# Tuning a helical minibinder against a Streptococcus bacteriocin immunity protein

The surface this binder covers on its target, a Streptococcus bacteriocin immunity protein, is mostly helical, with leucines and an alanine lying beside charged and polar side chains. The starting design was a 79-residue minibinder that met it with two helices.

Target sequence: MNKECHSLYRQIQLSYGNAGIRENEELSQMLLTASNQLIRSENVSLVAARLNRQLDLYLASHALKLPQAMLVLKQKLQVEAQNYRVAKVPSVMLTLFGFGKK

Starting binder: NEEEEEEEEEREEFIKLILMVIDNLFSMLVEEIAKLILRVKEHGEKEAAKAKMKSSIKEIKRLASLLKIVIEELEKELQ

This is the structural model for those sequences.
């Protein structure tokens, strides 16, 4: 795994070490899924984007409340997912405005 | 004073979180609309395309509902 993969994986492990997060079935399942995806794919940007989306949906459906450890993780995910979104945004714009060759 | 400055900084960080959630929900909504556009172009299996379109419409409704809720929270923070 590259440096960014190891860094994100460690942050996910630290978050999972929090008892409040482990006892939250929805949050703990998100972390487990993300950890497995990191190990299998080593695609940091994609895994961060997926986990960040899940956390945004969780926040929206849970009164914008998230344990502090998950907020710290989300800050890191936002950076890593931003790299993925930058690579994807030109393609989405091309699709919406008809510039893409499909 | 320092307590007031800390509270304003926390409020500003909360507003930034809300705006990030709004931006990401909007991106998810755009993606579901793109799925609908592609499914309208499918040939031959109208029942399968119809089921996928119903699924996308359901997700669009859910995302719109969540977006409304989050925007209302932003409105409260700006009062």
């Amino acid at each position: 795994m590259n440096k960014e993969c190891h860094s994100l994986y460690r942050q996910i492990q630290l978050s999972y070490g929090n008892a409040g997060i482990r006892e939250n079935e929805e949050l703990s399942q998100m972390l487990l899924t993300a950890s497995n995806q990191l190990i299998r794919s080593e695609n940091v940007s994609l895994v961060a984007a997926r986990l960040n989306r899940q956390l945004d949906l969780y926040l929206a459906s849970h009164a914008l409340k998230l344990p502090q450890a998950m907020l710290v993780l989300k800050q890191k995910l936002q950076v890593e997912a931003q790299n993925y979104r930058v690579a994807k945004v030109p393609s989405v714009m091309l699709t919406l405005f008809g510039f893409g060759k499909k | 004073n320092e307590e007031e400055e800390e509270e304003e900084e926390e409020r500003e960080e909360f507003i930034k979180l809300i705006l990030m959630v709004i931006d990401n929900l909007f991106s998810m909504l755009v993606e579901e609309i793109a799925k609908l556009i592609l499914r309208v172009k499918e040939h031959g299996e109208k029942e399968a395309a119809k089921a996928k379109m119903k699924s996308s419409i359901k997700e669009i409704k859910r995302l719109a509902s969540l977006l409304k809720i989050v925007i209302e929270e932003l409105e409260k923070e700006l009062q």

All structures here were computed, so read every effect on binding as a prediction rather than a measurement. Mutations are always in the binder, and each step is compared with the parent sequence, meaning the best design up to then.

## Step 1: L25I+E31F+L38M

Bottom line on L25I+E31F+L38M: much poorer predicted binding. Glu31, on binder helix 1, had formed salt bridges with target Arg53 and Lys88, which phenylalanine cannot make. The variant had no reliable placement, however, so the cause stayed uncertain.

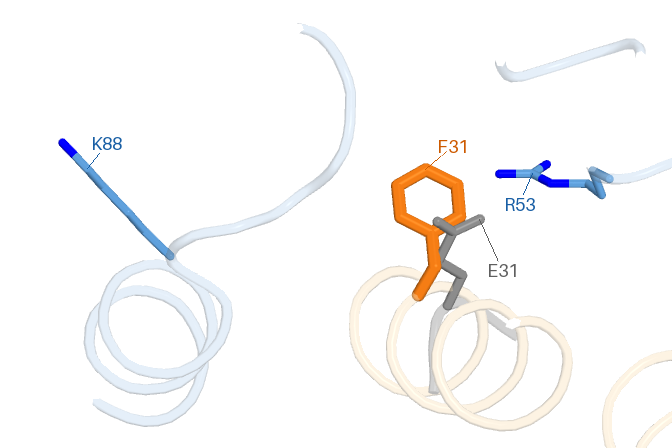
E31F beside target Arg53 and Lys88, with the old side chain gray, the new one orange and target residues blue. In every panel, a dashed line is a polar contact in that particular model; the text goes by what most predictions agree on, which may be fewer bonds.

## Step 2: N24D+V30L

With N24D+V30L, the binder may well bind more avidly, the prediction said, and this became the parent sequence. In a shifted pose, Leu30 reached target Val92 where the shorter valine had made no lasting contact, and binder Leu25 settled against target Ala60. Asp24 gave up asparagine's hydrogen bonds to target Asp56 and Arg85 and put its negative charge near Asp56. The added nonpolar contact may have helped, but neither mutation was tested alone.

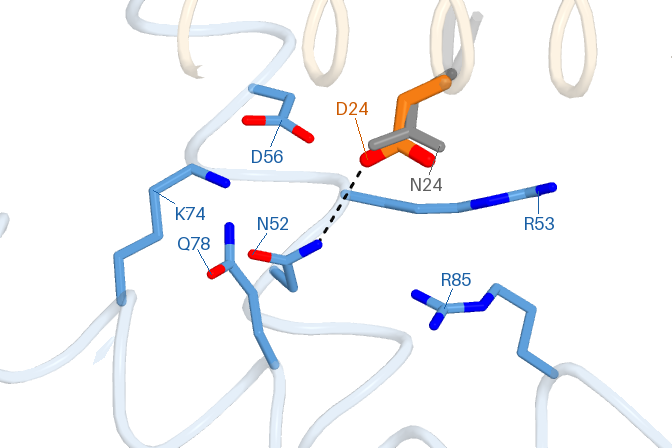
N24D among target Asn52, Asp56, Lys74, Gln78 and Arg85.

## Step 3: S27F+L38K+K41R

Judged against the parent sequence, the S27F+L38K+K41R variant's predicted hold was firmer, and all three mutations were kept. Ser27 had only grazed target Arg53, whereas Phe27 lay against target Arg85 and Val89. Lys38 gained contact with target Thr95, which Arg41 merely brushed.

The pose shifted again, adding salt bridges from binder Asp23 to target Arg85 and binder Asp24 to target Lys74. Broader coverage by helix 1 plausibly explains the gain.

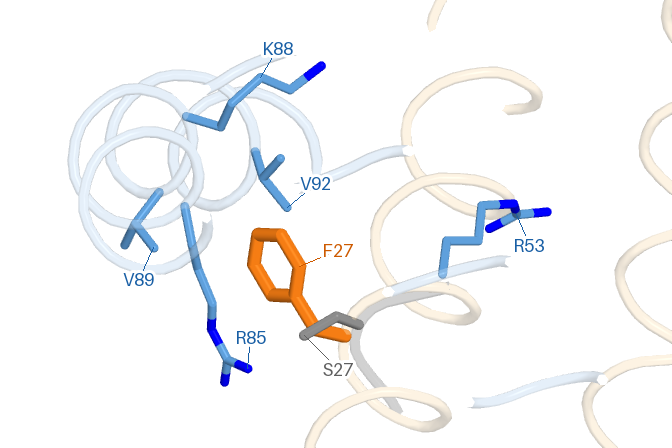
S27F with target Arg53, Arg85, Lys88, Val89 and Val92.

## Step 4: L17E+L25F+E31Y

When L17E+L25F+E31Y went in, what we saw was looser predicted binding. Leu17 had nestled among target Leu59, Leu71 and Lys74, and glutamate traded that for a hydrogen bond to target Gln75. Tyr31 exchanged a salt bridge with target Lys88 for contact with Val92. Phe25 gained packing on target Asp56, Leu57 and Ala60, apparently too little to compensate.

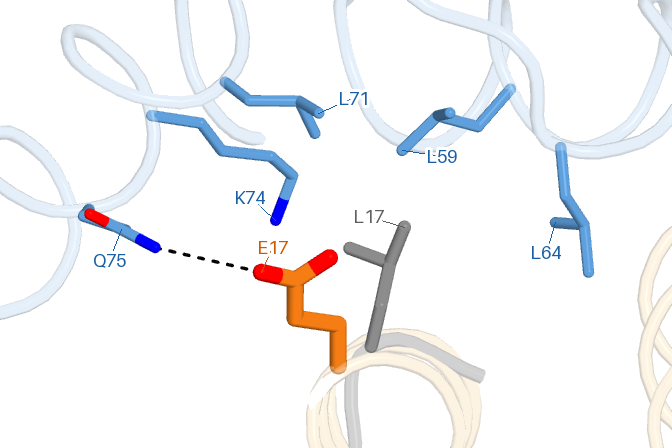
L17E near target Leu59, Leu71, Lys74 and Gln75.

## Step 5: I18F+L30K

Bottom line on I18F+L30K: far poorer modeled binding. Phe18 still touched target Leu64, but its binder neighbor Phe14 no longer did. Lys30 lost leucine's contact with target Leu96, and binder Asp23 lost its salt bridge. Crowding around Leu64 or a charge facing nonpolar surface could be responsible.

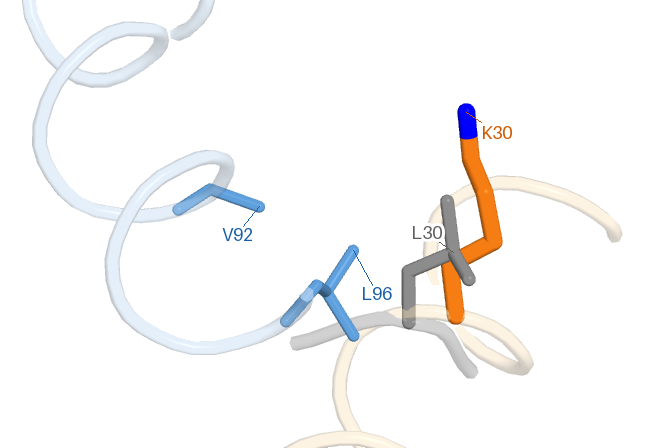
L30K beside target Val92 and Leu96.

## Step 6: D24Y+F27Q+I33E

With D24Y+F27Q+I33E, the binder was predicted to bind far less avidly. Asp24 had hydrogen-bonded to target Asn52 and Gln78 and paired with Lys74 and Arg85, while Tyr24 held no stable contact. Gln27 lost the aromatic packing, and position 33 moved from target Leu96 to Leu64. With the binder in a different pose, no single mutation can be blamed.

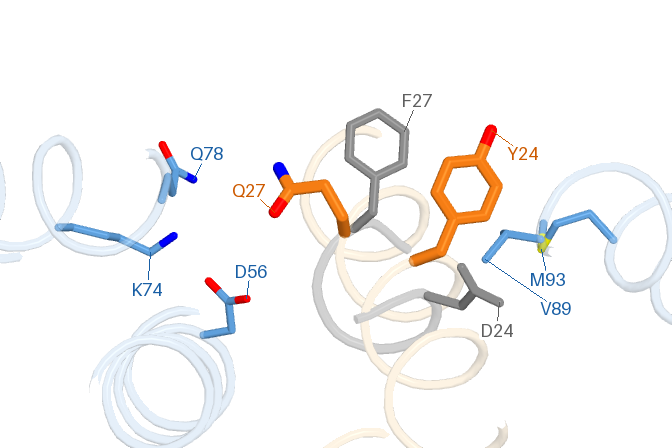
D24Y and F27Q near target Asp56, Lys74, Gln78 and Val89, with the old binder laid onto the new pose.

## Step 7: L17Y+D23P+I37Y

Against the parent sequence, the L17Y+D23P+I37Y variant's computed hold was much looser. Tyr17 kept leucine's partners, while Tyr37 retained target Thr95 but lost Leu96. Pro23 removed the salt bridge to target Arg85 and, lacking a backbone NH, may also have disturbed helix 1.

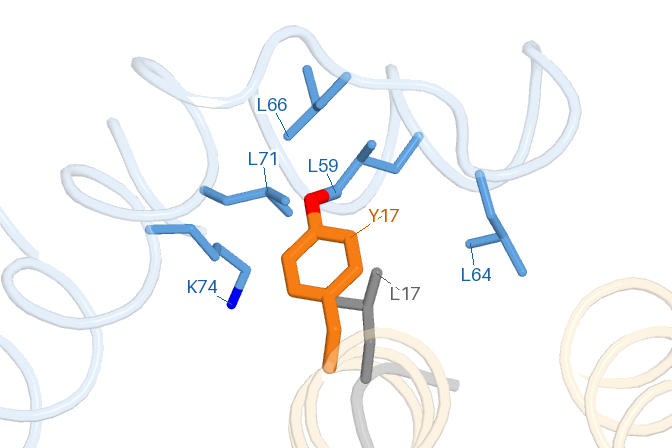
L17Y among target Leu59, Leu64, Leu66, Leu71 and Lys74.

## Step 8: F14L+D24T+E31L+R62K

Introducing F14L+D24T+E31L+R62K gave much looser predicted binding. The smaller Leu14 fell short of target Leu64, and Leu31 swapped the salt bridge with target Lys88 for contact with Val92. Thr24 hydrogen-bonded to target Asp56 but lost aspartate's wider network. These losses probably added up, whereas Arg62 had hardly touched the target anyway.

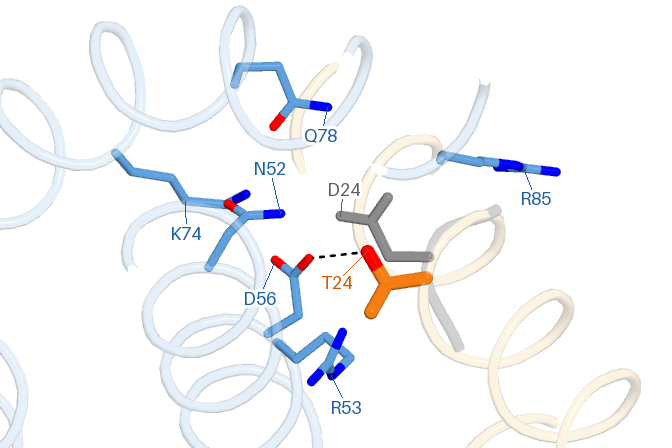
D24T with target Asn52, Arg53, Asp56, Lys74, Gln78 and Arg85.

## Step 9: M20I+M53I+S65Y+I69L

Bottom line on M20I+M53I+S65Y+I69L: improved predicted binding, and a new parent sequence. Ile20 rested on target Gln78 as methionine had, Leu69 still only skimmed target Ala60, and binder positions 53 and 65 stayed off the interface. Binder Glu73 picked up target Ala63, but otherwise the contacts did little to explain the gain.

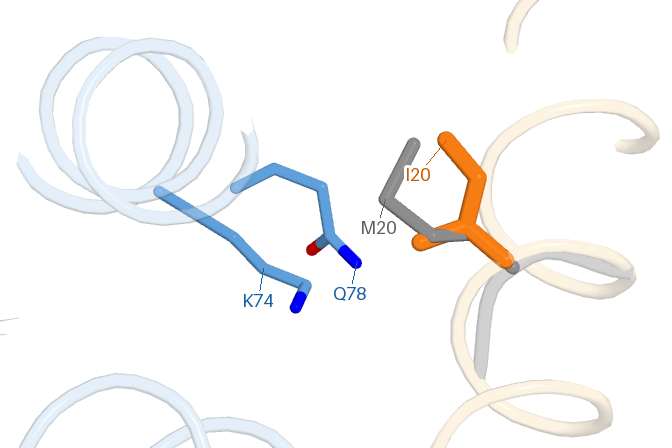
M20I beside target Lys74 and Gln78.

## Step 10: M28F+E31D+I37V+R41Q

With M28F+E31D+I37V+R41Q, the binder was expected to bind about as before, so the parent sequence stayed. Phe28 kept methionine's contacts with target Arg53 and Asp56, and Gln41 was peripheral. Asp31 formed a salt bridge with target Lys88, while the shorter Val37 lost target Leu96, so gains and losses may have canceled.

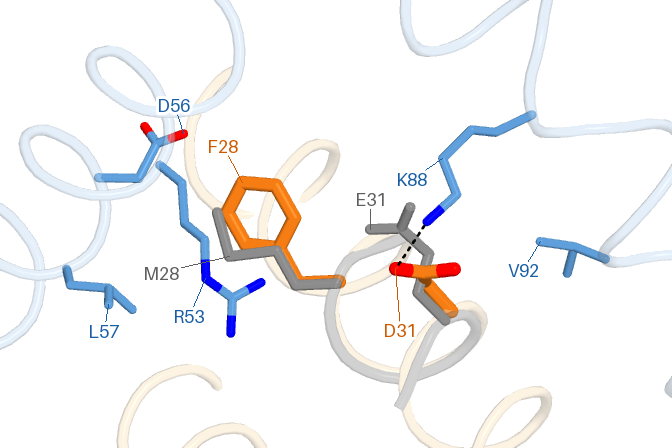
M28F and E31D near target Arg53, Asp56, Leu57, Lys88 and Val92.

## Step 11: V21E+L69V

Judged against the parent sequence, the V21E+L69V variant's modeled hold was far looser. Val21 had sat against target Leu59 and Leu64. Glu21 gained a salt bridge to target Lys74, but placed a carboxylate against those leucines and close to target Asp56. That seems the likelier cause, since position 69 remained marginal.

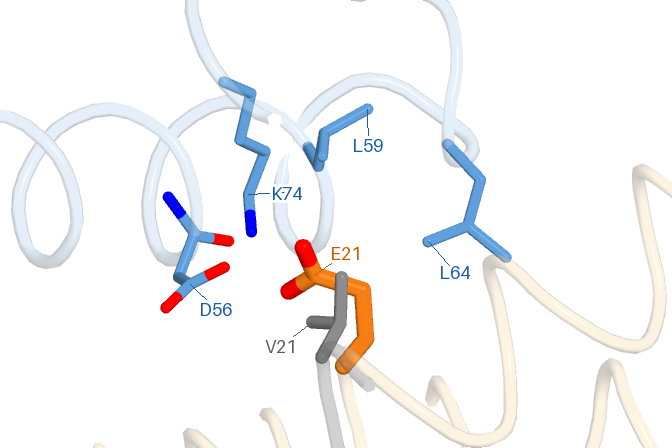
V21E among target Asp56, Leu59, Leu64 and Lys74.

## Step 12: E12R+D24N+L30A+S55A

When E12R+D24N+L30A+S55A went in, predicted binding held about steady, and the mutations were not kept. Asn24 lost the salt bridges but hydrogen-bonded to target Asp56 and Gln78 without charge repulsion. Ala30 only brushed target Val92 and Leu96, and binder positions 12 and 55 made no lasting contact. Neither Asp24 nor Leu30 therefore looked indispensable in this background.

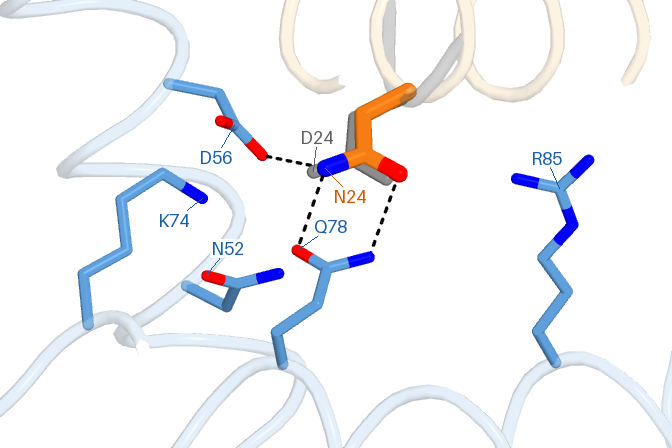
D24N with target Asn52, Asp56, Lys74, Gln78 and Arg85.

## Step 13: L25E+L30I+L69P+E73D

Bottom line on L25E+L30I+L69P+E73D: far poorer predicted binding. No dependable complex emerged, so explanations are tentative. Pro69 could have kinked helix 2, whose Glu73 had touched target Ala63 and Leu64, and Glu25 would have brought charge toward target Leu57 and Ala60.

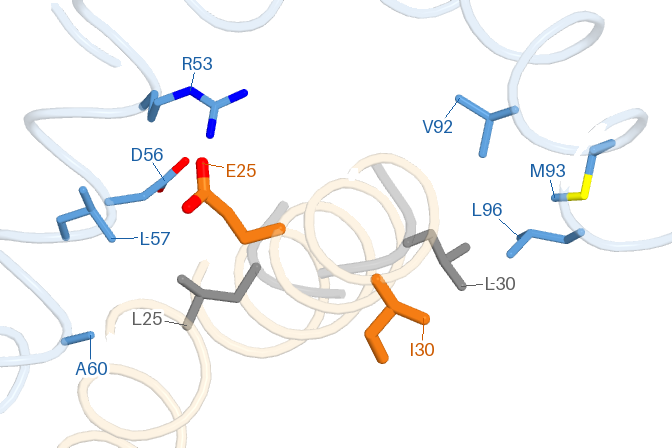
L30I and L25E laid onto the earlier pose, near target Leu57, Ala60, Val92 and Leu96.

## Step 14: V21S+D24K+I37Y

With V21S+D24K+I37Y, the binder was predicted to bind much less avidly, and its position was unresolved. In the parent's pose, Lys24 would have faced the like charges of target Lys74 and Arg85, and Ser21 would have offered little to target Leu59 and Leu64. Tyr37 replaced an isoleucine that had rested on target Thr95 and Leu96.

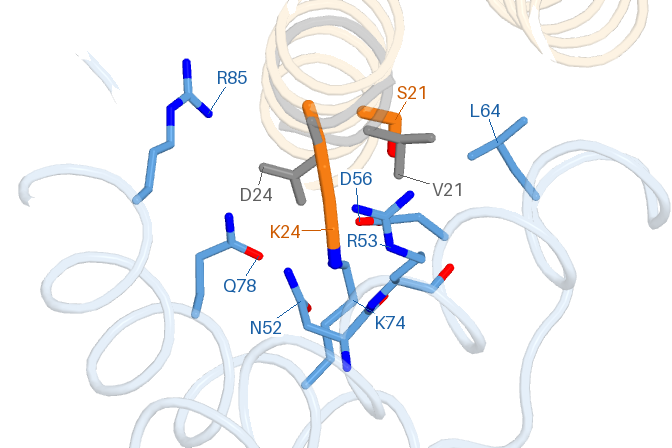
D24K and V21S laid onto the earlier pose, near target Asp56, Leu64, Lys74 and Arg85.

## Step 15: L25Y+L30I

Relative to the parent sequence, the L25Y+L30I variant's predicted hold was far looser, with no trustworthy placement. Leu25 had only grazed target Leu57 and Ala60, and Leu30 had leaned on target Leu96. Tyrosine's bulk or isoleucine's branching near the backbone might have fitted poorly, but the contacts did not settle it.

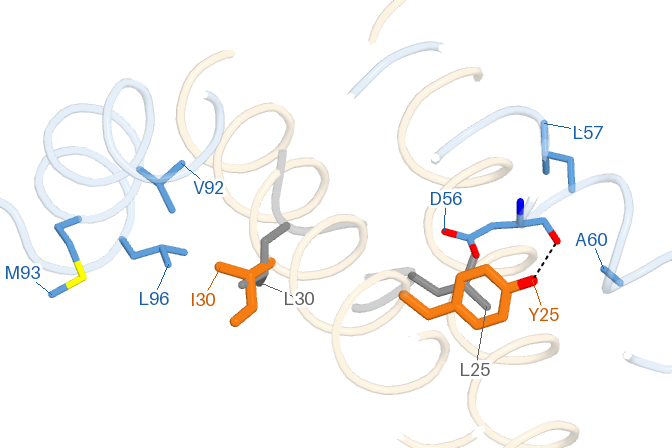
L25Y and L30I with target Leu57, Ala60, Val92 and Leu96.

## Step 16: L17E+R41L+L66Q+E73L

Introducing L17E+R41L+L66Q+E73L gave much looser computed binding and no convincing complex. As in step 4, glutamate replaced the leucine facing target Leu59 and Leu71. Helix 2 also gave up Leu66, which had covered target Ala60 and Ser61, and Glu73, so the grip of both helices may have suffered.

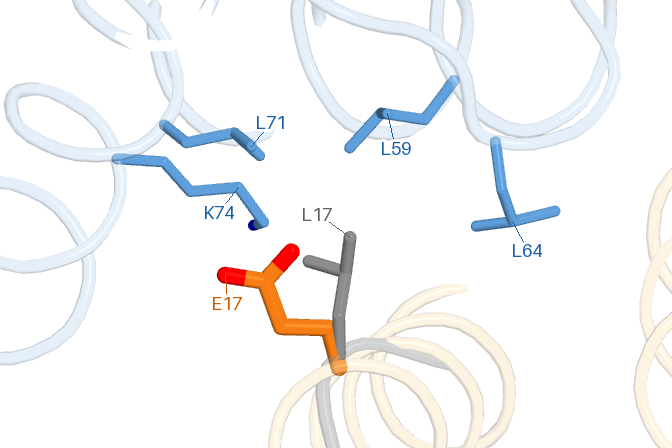
L17E laid onto the earlier pose, among target Leu59, Leu64, Leu71 and Lys74.

## What this target wants from a binder

The best design came from step 9 and carried M20I+N24D+S27F+V30L+L38K+K41R+M53I+S65Y+I69L. Its predicted binding was far better than the starting design's, with a confidently modeled interface.

Final binder: NEEEEEEEEEREEFIKLILIVIDDLFFMLLEEIAKLIKRVREHGEKEAAKAKIKSSIKEIKRLAYLLKLVIEELEKELQ

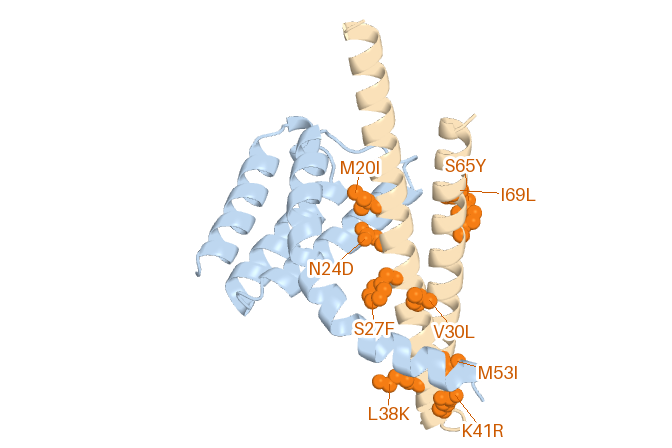
The final complex, with the target pale blue, the binder pale orange and side chains that differ from the start as orange spheres.

Mutations always came in groups, so preferences at single positions are inferences. The predictions favor a nonpolar face on helix 1, with Phe14, Leu17, Ile18 and Val21 covering the patch formed by target Leu59, Leu64 and Leu71. Helix 2 supports it with Leu66, Val70 and Glu73 along target Ala60 to Leu64.

In the polar middle, they favor aspartate or asparagine at binder position 24, near target Asp56 and Gln78, with binder Asp23 paired to target Arg85. Farther along, they favor binder Phe27 against target Arg85 and Val89, then nonpolar side chains at 30, 33, 34 and 37, plus Lys38, over target Thr95 and Leu96. Alanine at 30 and valine at 37 were tolerated.

The predictions argue against charge at binder positions 17, 21, 30 and 33, proline within either helix, and tyrosine, threonine or lysine at 24. Binder Leu25 is also best left alone: despite its light contact, every variant that replaced it was predicted to bind worse.